# Minibinder variants against a Cyanophyceae alpha/beta hydrolase

Target, an alpha/beta hydrolase from Cyanophyceae: MHAPFRPISHSWVASHPDPIGVVEFIGGTMYGIVPHLSYAYFLSRLYEAGYSVIAVPAPPGFQHSAIAQGLLQERTIIRALLQYSPEFPHIWVGHSLGCKYISIVSRLEFAWEPG

Starting binder: LRLLAKPTSNPEVAIEAMEREWERNPNVVAVRFDVGDVLAVPIRETGMTEEDIDELVEAITEHYEAVVEEAAQ

Folding the sequences together gives this model.
């Protein structure tokens, strides 16, 4: 079975009809440009396991902090469009460069105090 | 494929461990759960087989179920 990805906002989204959680995926540099194709087997198995999948194309560039902030905004936009409550579980998955974005996103989300 | 589970209640520690693994070998799949726990899974040089991927998805689901069960109590 193939995950039914369709474009929503800036991402490829396969919304599960009865999801147990949401996976937001960011791939590596080249493969991550079309993540729904490059990681198709992996993402389809996540979908089959009961997760909605948000496969976010990794934009090229070195503006990692701005990109990470955009990923958080994208999460908010897509979850609202899918009508998921704020408490609905969200799982970040990254490969290679995507892991760096997960690191930055995590530090932005945690109760971080300057200085 | 070797799974490196890093269950911790301190998300900064989990993130630092993931960053160290990534620095040693960037060919890593990392999983961060909503409650701050992080798993990092290094990928073998030969890549991930379908069996490796199936094991990873199962591990993600097992860890997710444990996290959800703990939060519900």
């Amino acid at each position: 079975m193939h995950a039914p990805f369709r474009p929503i906002s800036h991402s490829w989204v396969a919304s599960h009809p009865d999801p147990i959680g949401v996976v937001e995926f960011i791939g590596g540099t080249m493969y991550g440009i079309v993540p729904h194709l490059s990681y198709a087997y992996f993402l389809s198995r996540l979908y089959e396991a009961g997760y909605s999948v948000i496969a976010v194309p990794a934009p090229p560039g070195f503006q990692h902090s701005a990109i990470a902030q955009g990923l958080l905004q994208e999460r908010t936009i897509i979850r609202a469009l899918l009508q998921y409550s704020p408490e609905f579980p969200h799982i970040w998955v990254g490969h290679s460069l995507g892991c760096k974005y997960i690191s930055i996103v995590s530090r932005l989300e945690f109760a971080w105090e300057p200085g | 494929l070797r799974l490196l589970a890093k269950p911790t209640s301190n998300p900064e520690v989990a993130i630092e461990a993931m960053e160290r693994e990534w620095e040693r070998n960037p060919n890593v799949v990392a999983v961060r759960f909503d409650v701050g726990d992080v798993l990092a899974v290094p990928i073998r040089e030969t890549g991930m087989t379908e069996e490796d991927i199936d094991e990873l998805v199962e591990a993600i689901t097992e860890h997710y179920e444990a996290v959800v069960e703990e939060a519900a109590q």

All structures and outcomes here are computed predictions, untested by experiment.

## Isoleucine 15 to tyrosine, valine 29 to alanine

The first parent is the starting binder, whose helical Ile15 rests on target Ser103 and Ser106 while its strand residue Val29 touches target His95. Mutating both is predicted to be very harmful, so the parent stays. Tyr15 hydrogen-bonds to target Arg107, but binder Glu19 loses target Ser103 and Ala29 only grazes His95. Crowding on the helix and lost strand packing may both contribute.

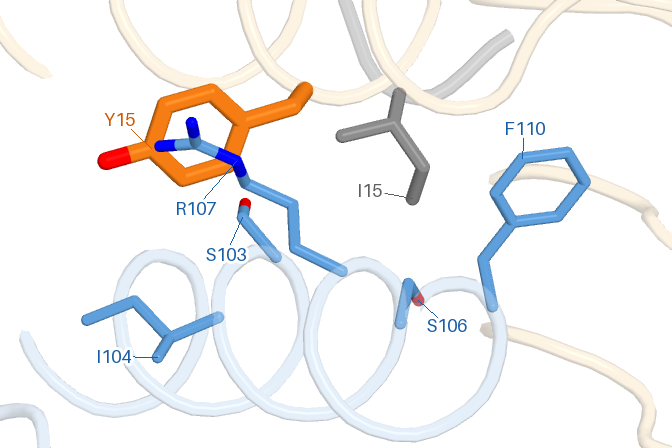
Isoleucine 15 to tyrosine near target Ser103, Ser106 and Arg107, with the old side chain gray, the new one orange and target residues blue. These views use one predicted model apiece and draw its polar contacts as dashes; a bond that most other predictions lack is treated as absent in the text.

## Glutamate 50 to glutamine, tyrosine 64 to phenylalanine

On the binder's second helix, Glu50 touches target Tyr41. Tyr64 lies against target Ile20, Pro89 and Ile91, hydrogen-bonding to the Ile20 backbone. This variant ranks better and becomes the parent. Gln50 keeps its contact, while Phe64 trades the hydrogen bond for packing on target Tyr51. That greasy patch may prefer a plain ring, though removing the charge at 50 could also help.

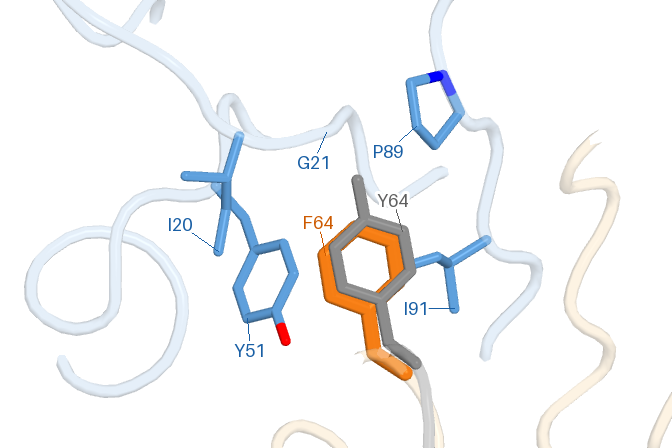
Tyrosine 64 to phenylalanine among target Ile20, Tyr51, Pro89 and Ile91.

## Valine 41 to phenylalanine, isoleucine 53 to valine

Binder Val41, in a loop, has no lasting target contact; Ile53, on the second helix, meets target Tyr41 and Phe42. The pair is predicted to be harmless but brings no gain, and is not kept. Phe41 merely brushes target Ile102 and Ser106, while Val53 retains the aromatic contacts and adds target Arg45, suggesting a smaller hydrophobic residue fits.

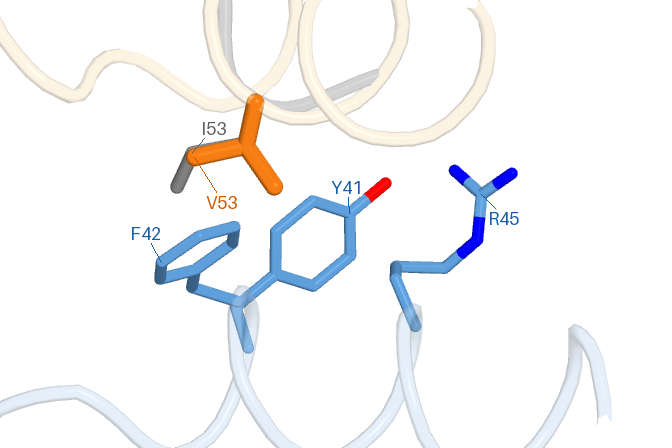
Isoleucine 53 to valine beside target Tyr41, Phe42 and Arg45.

## Tryptophan 22 to glutamine, isoleucine 53 to valine

Binder Trp22, on the first helix, covers target Ser96, Cys99 and Lys100 and hydrogen-bonds to the Ser96 backbone. Ile53 touches target Tyr41 and Phe42. The variant badly underperforms in silico. Gln22 preserves the hydrogen bond but packs only on Cys99. Since Val53 was tolerated earlier, losing the broad indole ring is the likelier cause.

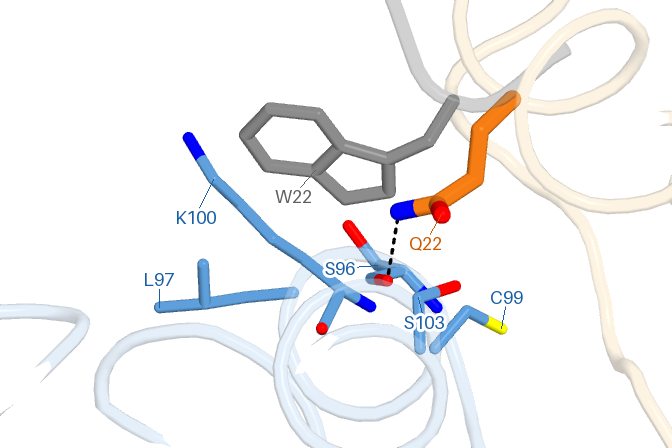
Tryptophan 22 to glutamine near target Ser96, Cys99 and Lys100.

## Alanine 30 to serine, isoleucine 60 to valine

Binder Ala30 pairs its backbone with target Gly94 and touches Cys99. Ile60, on the second helix, skims target Phe42, Leu46 and Tyr51. Together the mutations are predicted to impair binding. Ser30 keeps its contacts, but Val60 grazes only Tyr51. An awkwardly buried hydroxyl or thinner hydrophobic cover could be responsible.

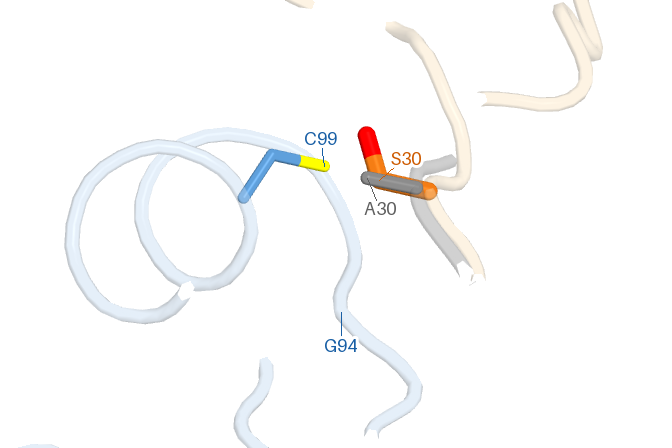
Alanine 30 to serine beside target Gly94 and Cys99.

## Arginine 32 to lysine, aspartate 34 to glutamate

On the binder's strand, Arg32 packs against target Trp92 and Ile102, hydrogen-bonds to Ser106 and forms a salt bridge with Glu109. Asp34 pairs with the target His90 backbone and bonds to Arg75 and Trp92. The variant ranks worse. Both salt bridges vanish, as does the backbone pairing at 34, so side-chain geometry apparently matters even when charge is conserved.

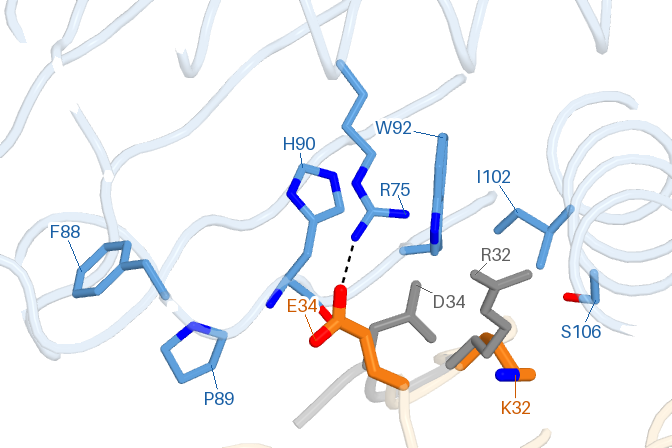
Arginine 32 to lysine and aspartate 34 to glutamate near target Arg75, His90, Trp92 and Ser106.

## Isoleucine 15 to valine, isoleucine 53 to asparagine

In this parent, Ile15 contacts target Ser106 and Arg107, and Ile53 contacts target Tyr41 and Phe42. Changing them is predicted to diminish binding. Val15 exchanges Ser106 for target Ser103 and Phe110. Asn53 keeps its neighbors, but a polar amide probably suits their rings poorly.

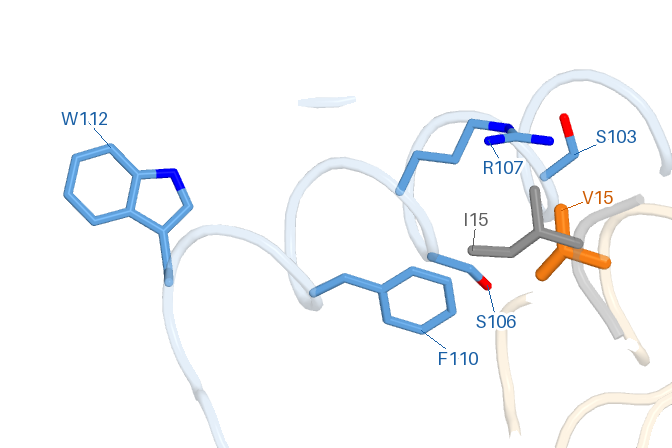
Isoleucine 15 to valine near target Ser103, Ser106, Arg107 and Phe110.

## Isoleucine 15 to alanine, threonine 49 to serine

Binder Ile15 leans on target Ser106 and Arg107, whereas Thr49, in a loop, makes no steady contact. This combination underperforms the parent in silico. Ala15 touches target Ser103 and Arg107 but loses Ser106, and Ser49 remains unengaged. A methyl group may be too small at 15.

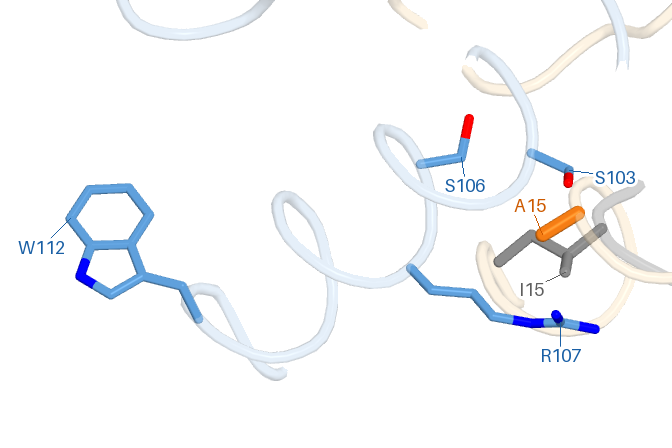
Isoleucine 15 to alanine near target Ser103, Ser106 and Arg107.

## Glutamate 16 to glutamine, alanine 30 to aspartate

Binder Glu16 barely reaches target Arg107 from the first helix; Ala30 sits against target Gly94 and Cys99. The mutations are predicted to impair binding severely. Gln16 loses contact, and although Asp30 keeps its partners, the binder shifts, giving up first-helix packing on target Ile102, Ser106 and Phe110. As with serine, polarity at 30 may be unwelcome.

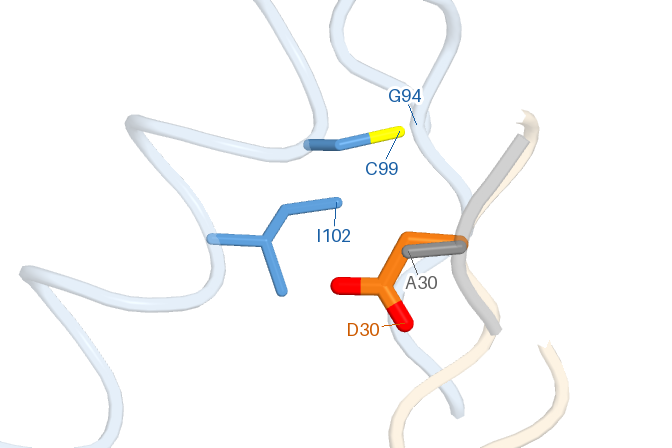
Alanine 30 to aspartate near target Gly94, Cys99 and Ile102.

## Valine 29 to glutamine, glutamine 50 to histidine

Binder Val29 touches target His95, and binder Gln50 touches target Tyr41. The variant ranks far worse. Both contacts survive, so they do not explain the drop. Valine's strong preference for strands might matter, which would also fit the alanine result.

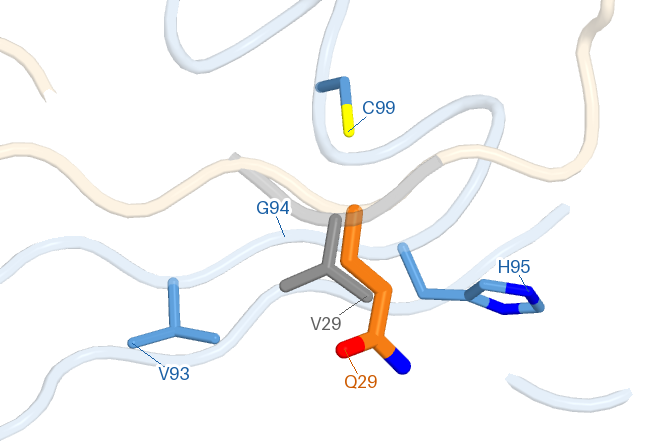
Valine 29 to glutamine near target Val93 and His95.

## Phenylalanine 33 to methionine, phenylalanine 64 to leucine

The binder's strand residue Phe33 and helical Phe64 both meet target Ile91, with Phe64 also reaching Ile20, Tyr51 and Pro89. Replacing them is predicted to be harmful. Met33 and Leu64 touch the same residues, leaving the cause unclear; flat rings may fill this patch better.

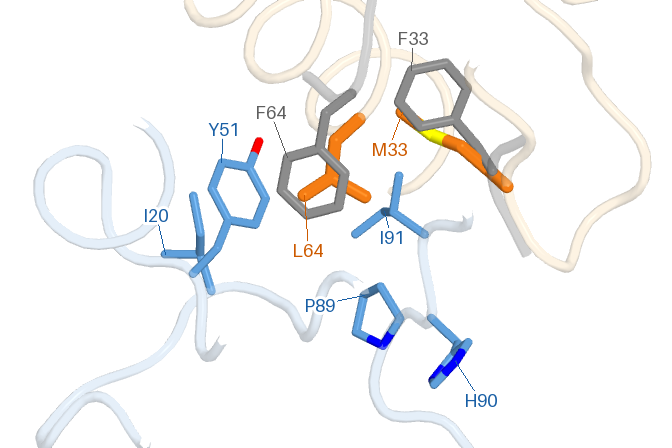
Phenylalanine 64 to leucine and phenylalanine 33 to methionine near target Ile20, Tyr51, Pro89 and Ile91.

## Glutamate 19 to glutamine, leucine 56 to arginine

Binder Glu19 forms a salt bridge from the first helix to target Arg107, while Leu56, on the second, rests on target Phe42. The variant ranks far below the parent. No reliable bound arrangement emerges, plausibly because it both removes a charge pair and puts a charge on a hydrophobic surface.

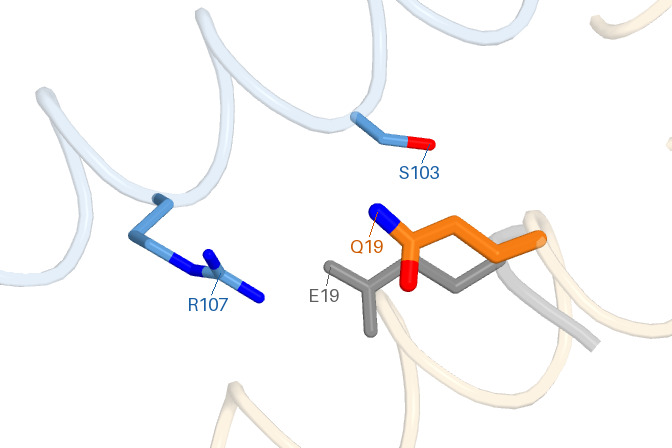
Glutamate 19 to glutamine near target Ser103 and Arg107.

## Proline 11 to tryptophan, isoleucine 15 to histidine

Along the binder's first helix, Pro11 touches target Phe110 and Ile15 touches target Ser106 and Arg107. These mutations are predicted to diminish binding. Trp11 adds Ser106 and His15 hydrogen-bonds to target Ser103, but binder Glu19 loses its salt bridge to Arg107. The larger rings may disturb how the helix sits.

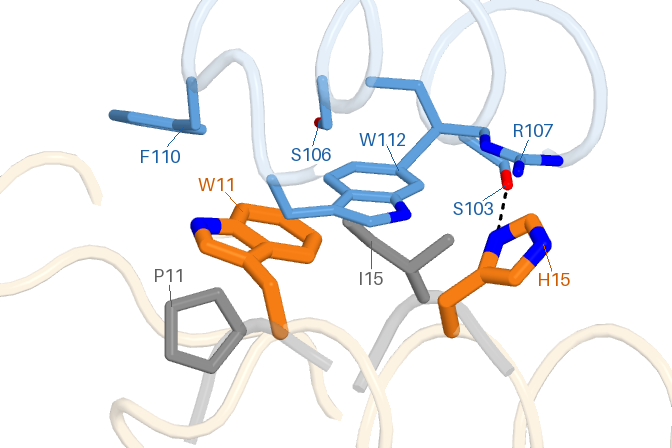
Isoleucine 15 to histidine and proline 11 to tryptophan near target Ser103, Ser106, Arg107 and Phe110.

## Aspartate 34 to glutamate, isoleucine 60 to glutamate

Binder Asp34 bonds with target Arg75, His90 and Trp92; Ile60 lightly contacts target Phe42, Leu46 and Tyr51. In silico, the variant underperforms by a wide margin. Its placement on the target is too uncertain to read contacts. Glu34 appeared earlier in a milder loss, so charge at the hydrophobic position 60 probably adds damage.

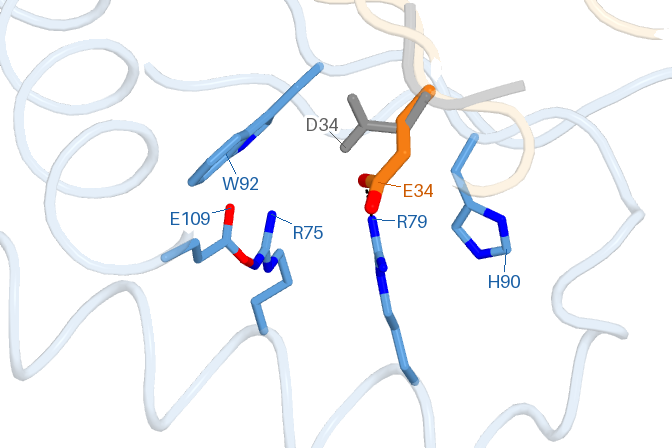
Aspartate 34 to glutamate near target Arg75, His90 and Trp92.

## Aspartate 54 to methionine, leucine 56 to tyrosine

On the binder's second helix, Asp54 hydrogen-bonds to target Tyr41 and pairs with Arg45, while Leu56 touches target Phe42. The result ranks worse. Tyr56 still meets Phe42, but Met54 only packs on Arg45, and the missing polar bonds are a likely cost.

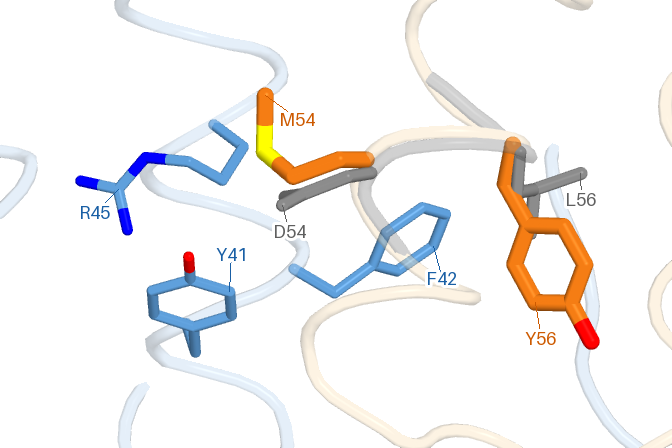
Aspartate 54 to methionine and leucine 56 to tyrosine beside target Tyr41, Phe42 and Arg45.

## Arginine 32 to serine, leucine 39 to lysine

Binder Arg32 spans target Trp92, Ile102, Ser106 and Glu109; Leu39, on the second strand, touches target Phe110. Predicted binding is impaired. Ser32 retains Trp92 and Ser106 but loses Ile102 and, like lysine, the Glu109 salt bridge. Lys39 leaves Phe110. Either loss could account for the decline.

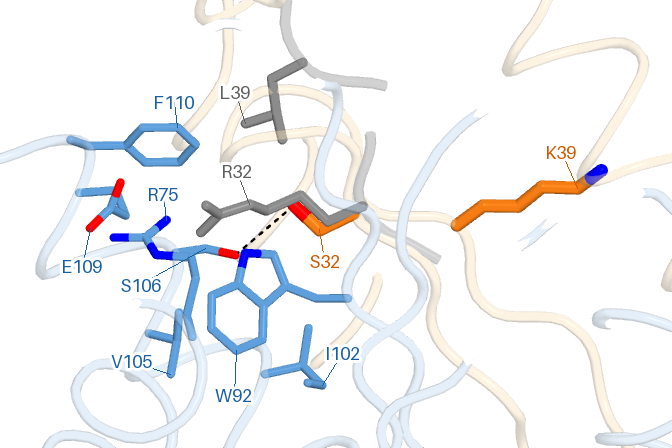
Arginine 32 to serine and leucine 39 to lysine near target Trp92, Ile102, Glu109 and Phe110.

## Isoleucine 53 to valine, histidine 63 to glutamine

On the binder's second helix, Ile53 meets target Tyr41 and Phe42, and His63 has no stable target contact. The pair is predicted to boost binding and is carried forward. Val53 again adds target Arg45, while Gln63 stays unengaged. Val53 gave no gain alongside Phe41, so neither mutation can be credited alone.

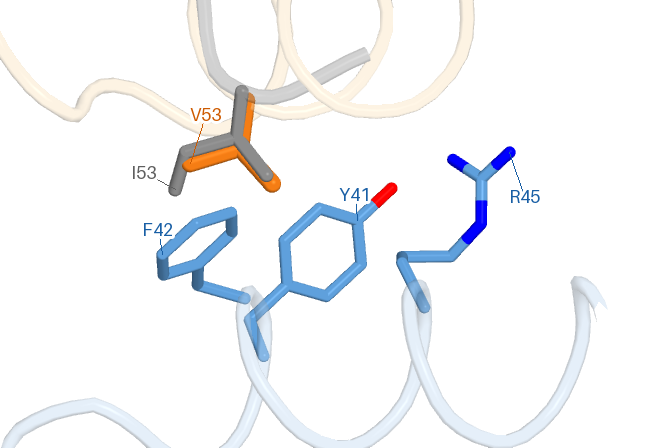
Isoleucine 53 to valine beside target Tyr41, Phe42 and Arg45.

## The final design

The best design carries Gln50, Val53, Gln63 and Phe64. It ranks far better than the starting binder, with a confidently predicted interface.

Final binder: LRLLAKPTSNPEVAIEAMEREWERNPNVVAVRFDVGDVLAVPIRETGMTQEDVDELVEAITEQFEAVVEEAAQ

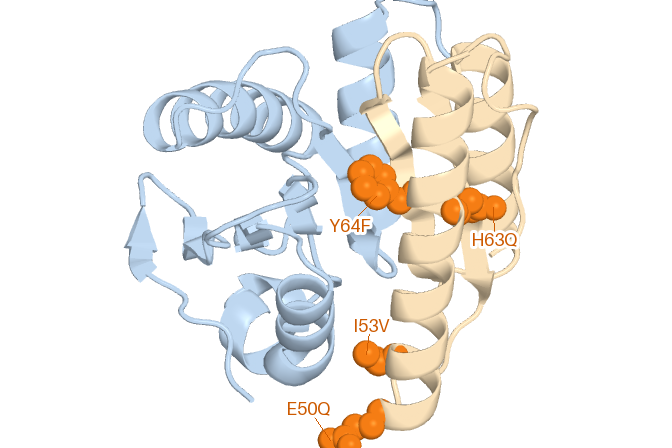
The final complex, with the target pale blue, the binder pale orange and side chains that differ from the start as orange spheres.

## What the target wants

Because mutations came in pairs, individual preferences are inferences. The predictions favor a binder strand, residues 28 to 34, paired with target His90 through Ser96. It does best with valine at 29, a small nonpolar residue at 30, arginine at 32 reaching target Glu109, phenylalanine at 33 and a short acid at 34.

On the binder's first helix, they favor isoleucine at 15, glutamate at 19 opposite target Arg107, and tryptophan at 22 over target Cys99 and Lys100. On the second, they favor aliphatic residues at 53, 56, 57 and 60 around target Phe42, aspartate at 54 for target Tyr41 and Arg45, and phenylalanine at 64 against target Ile20, Tyr51, Pro89 and Ile91.

The changes to avoid, by these predictions, are charges at binder positions 30, 56 and 60, rings or smaller side chains at 15, and swaps that break salt bridges or sacrifice the packing of binder Trp22.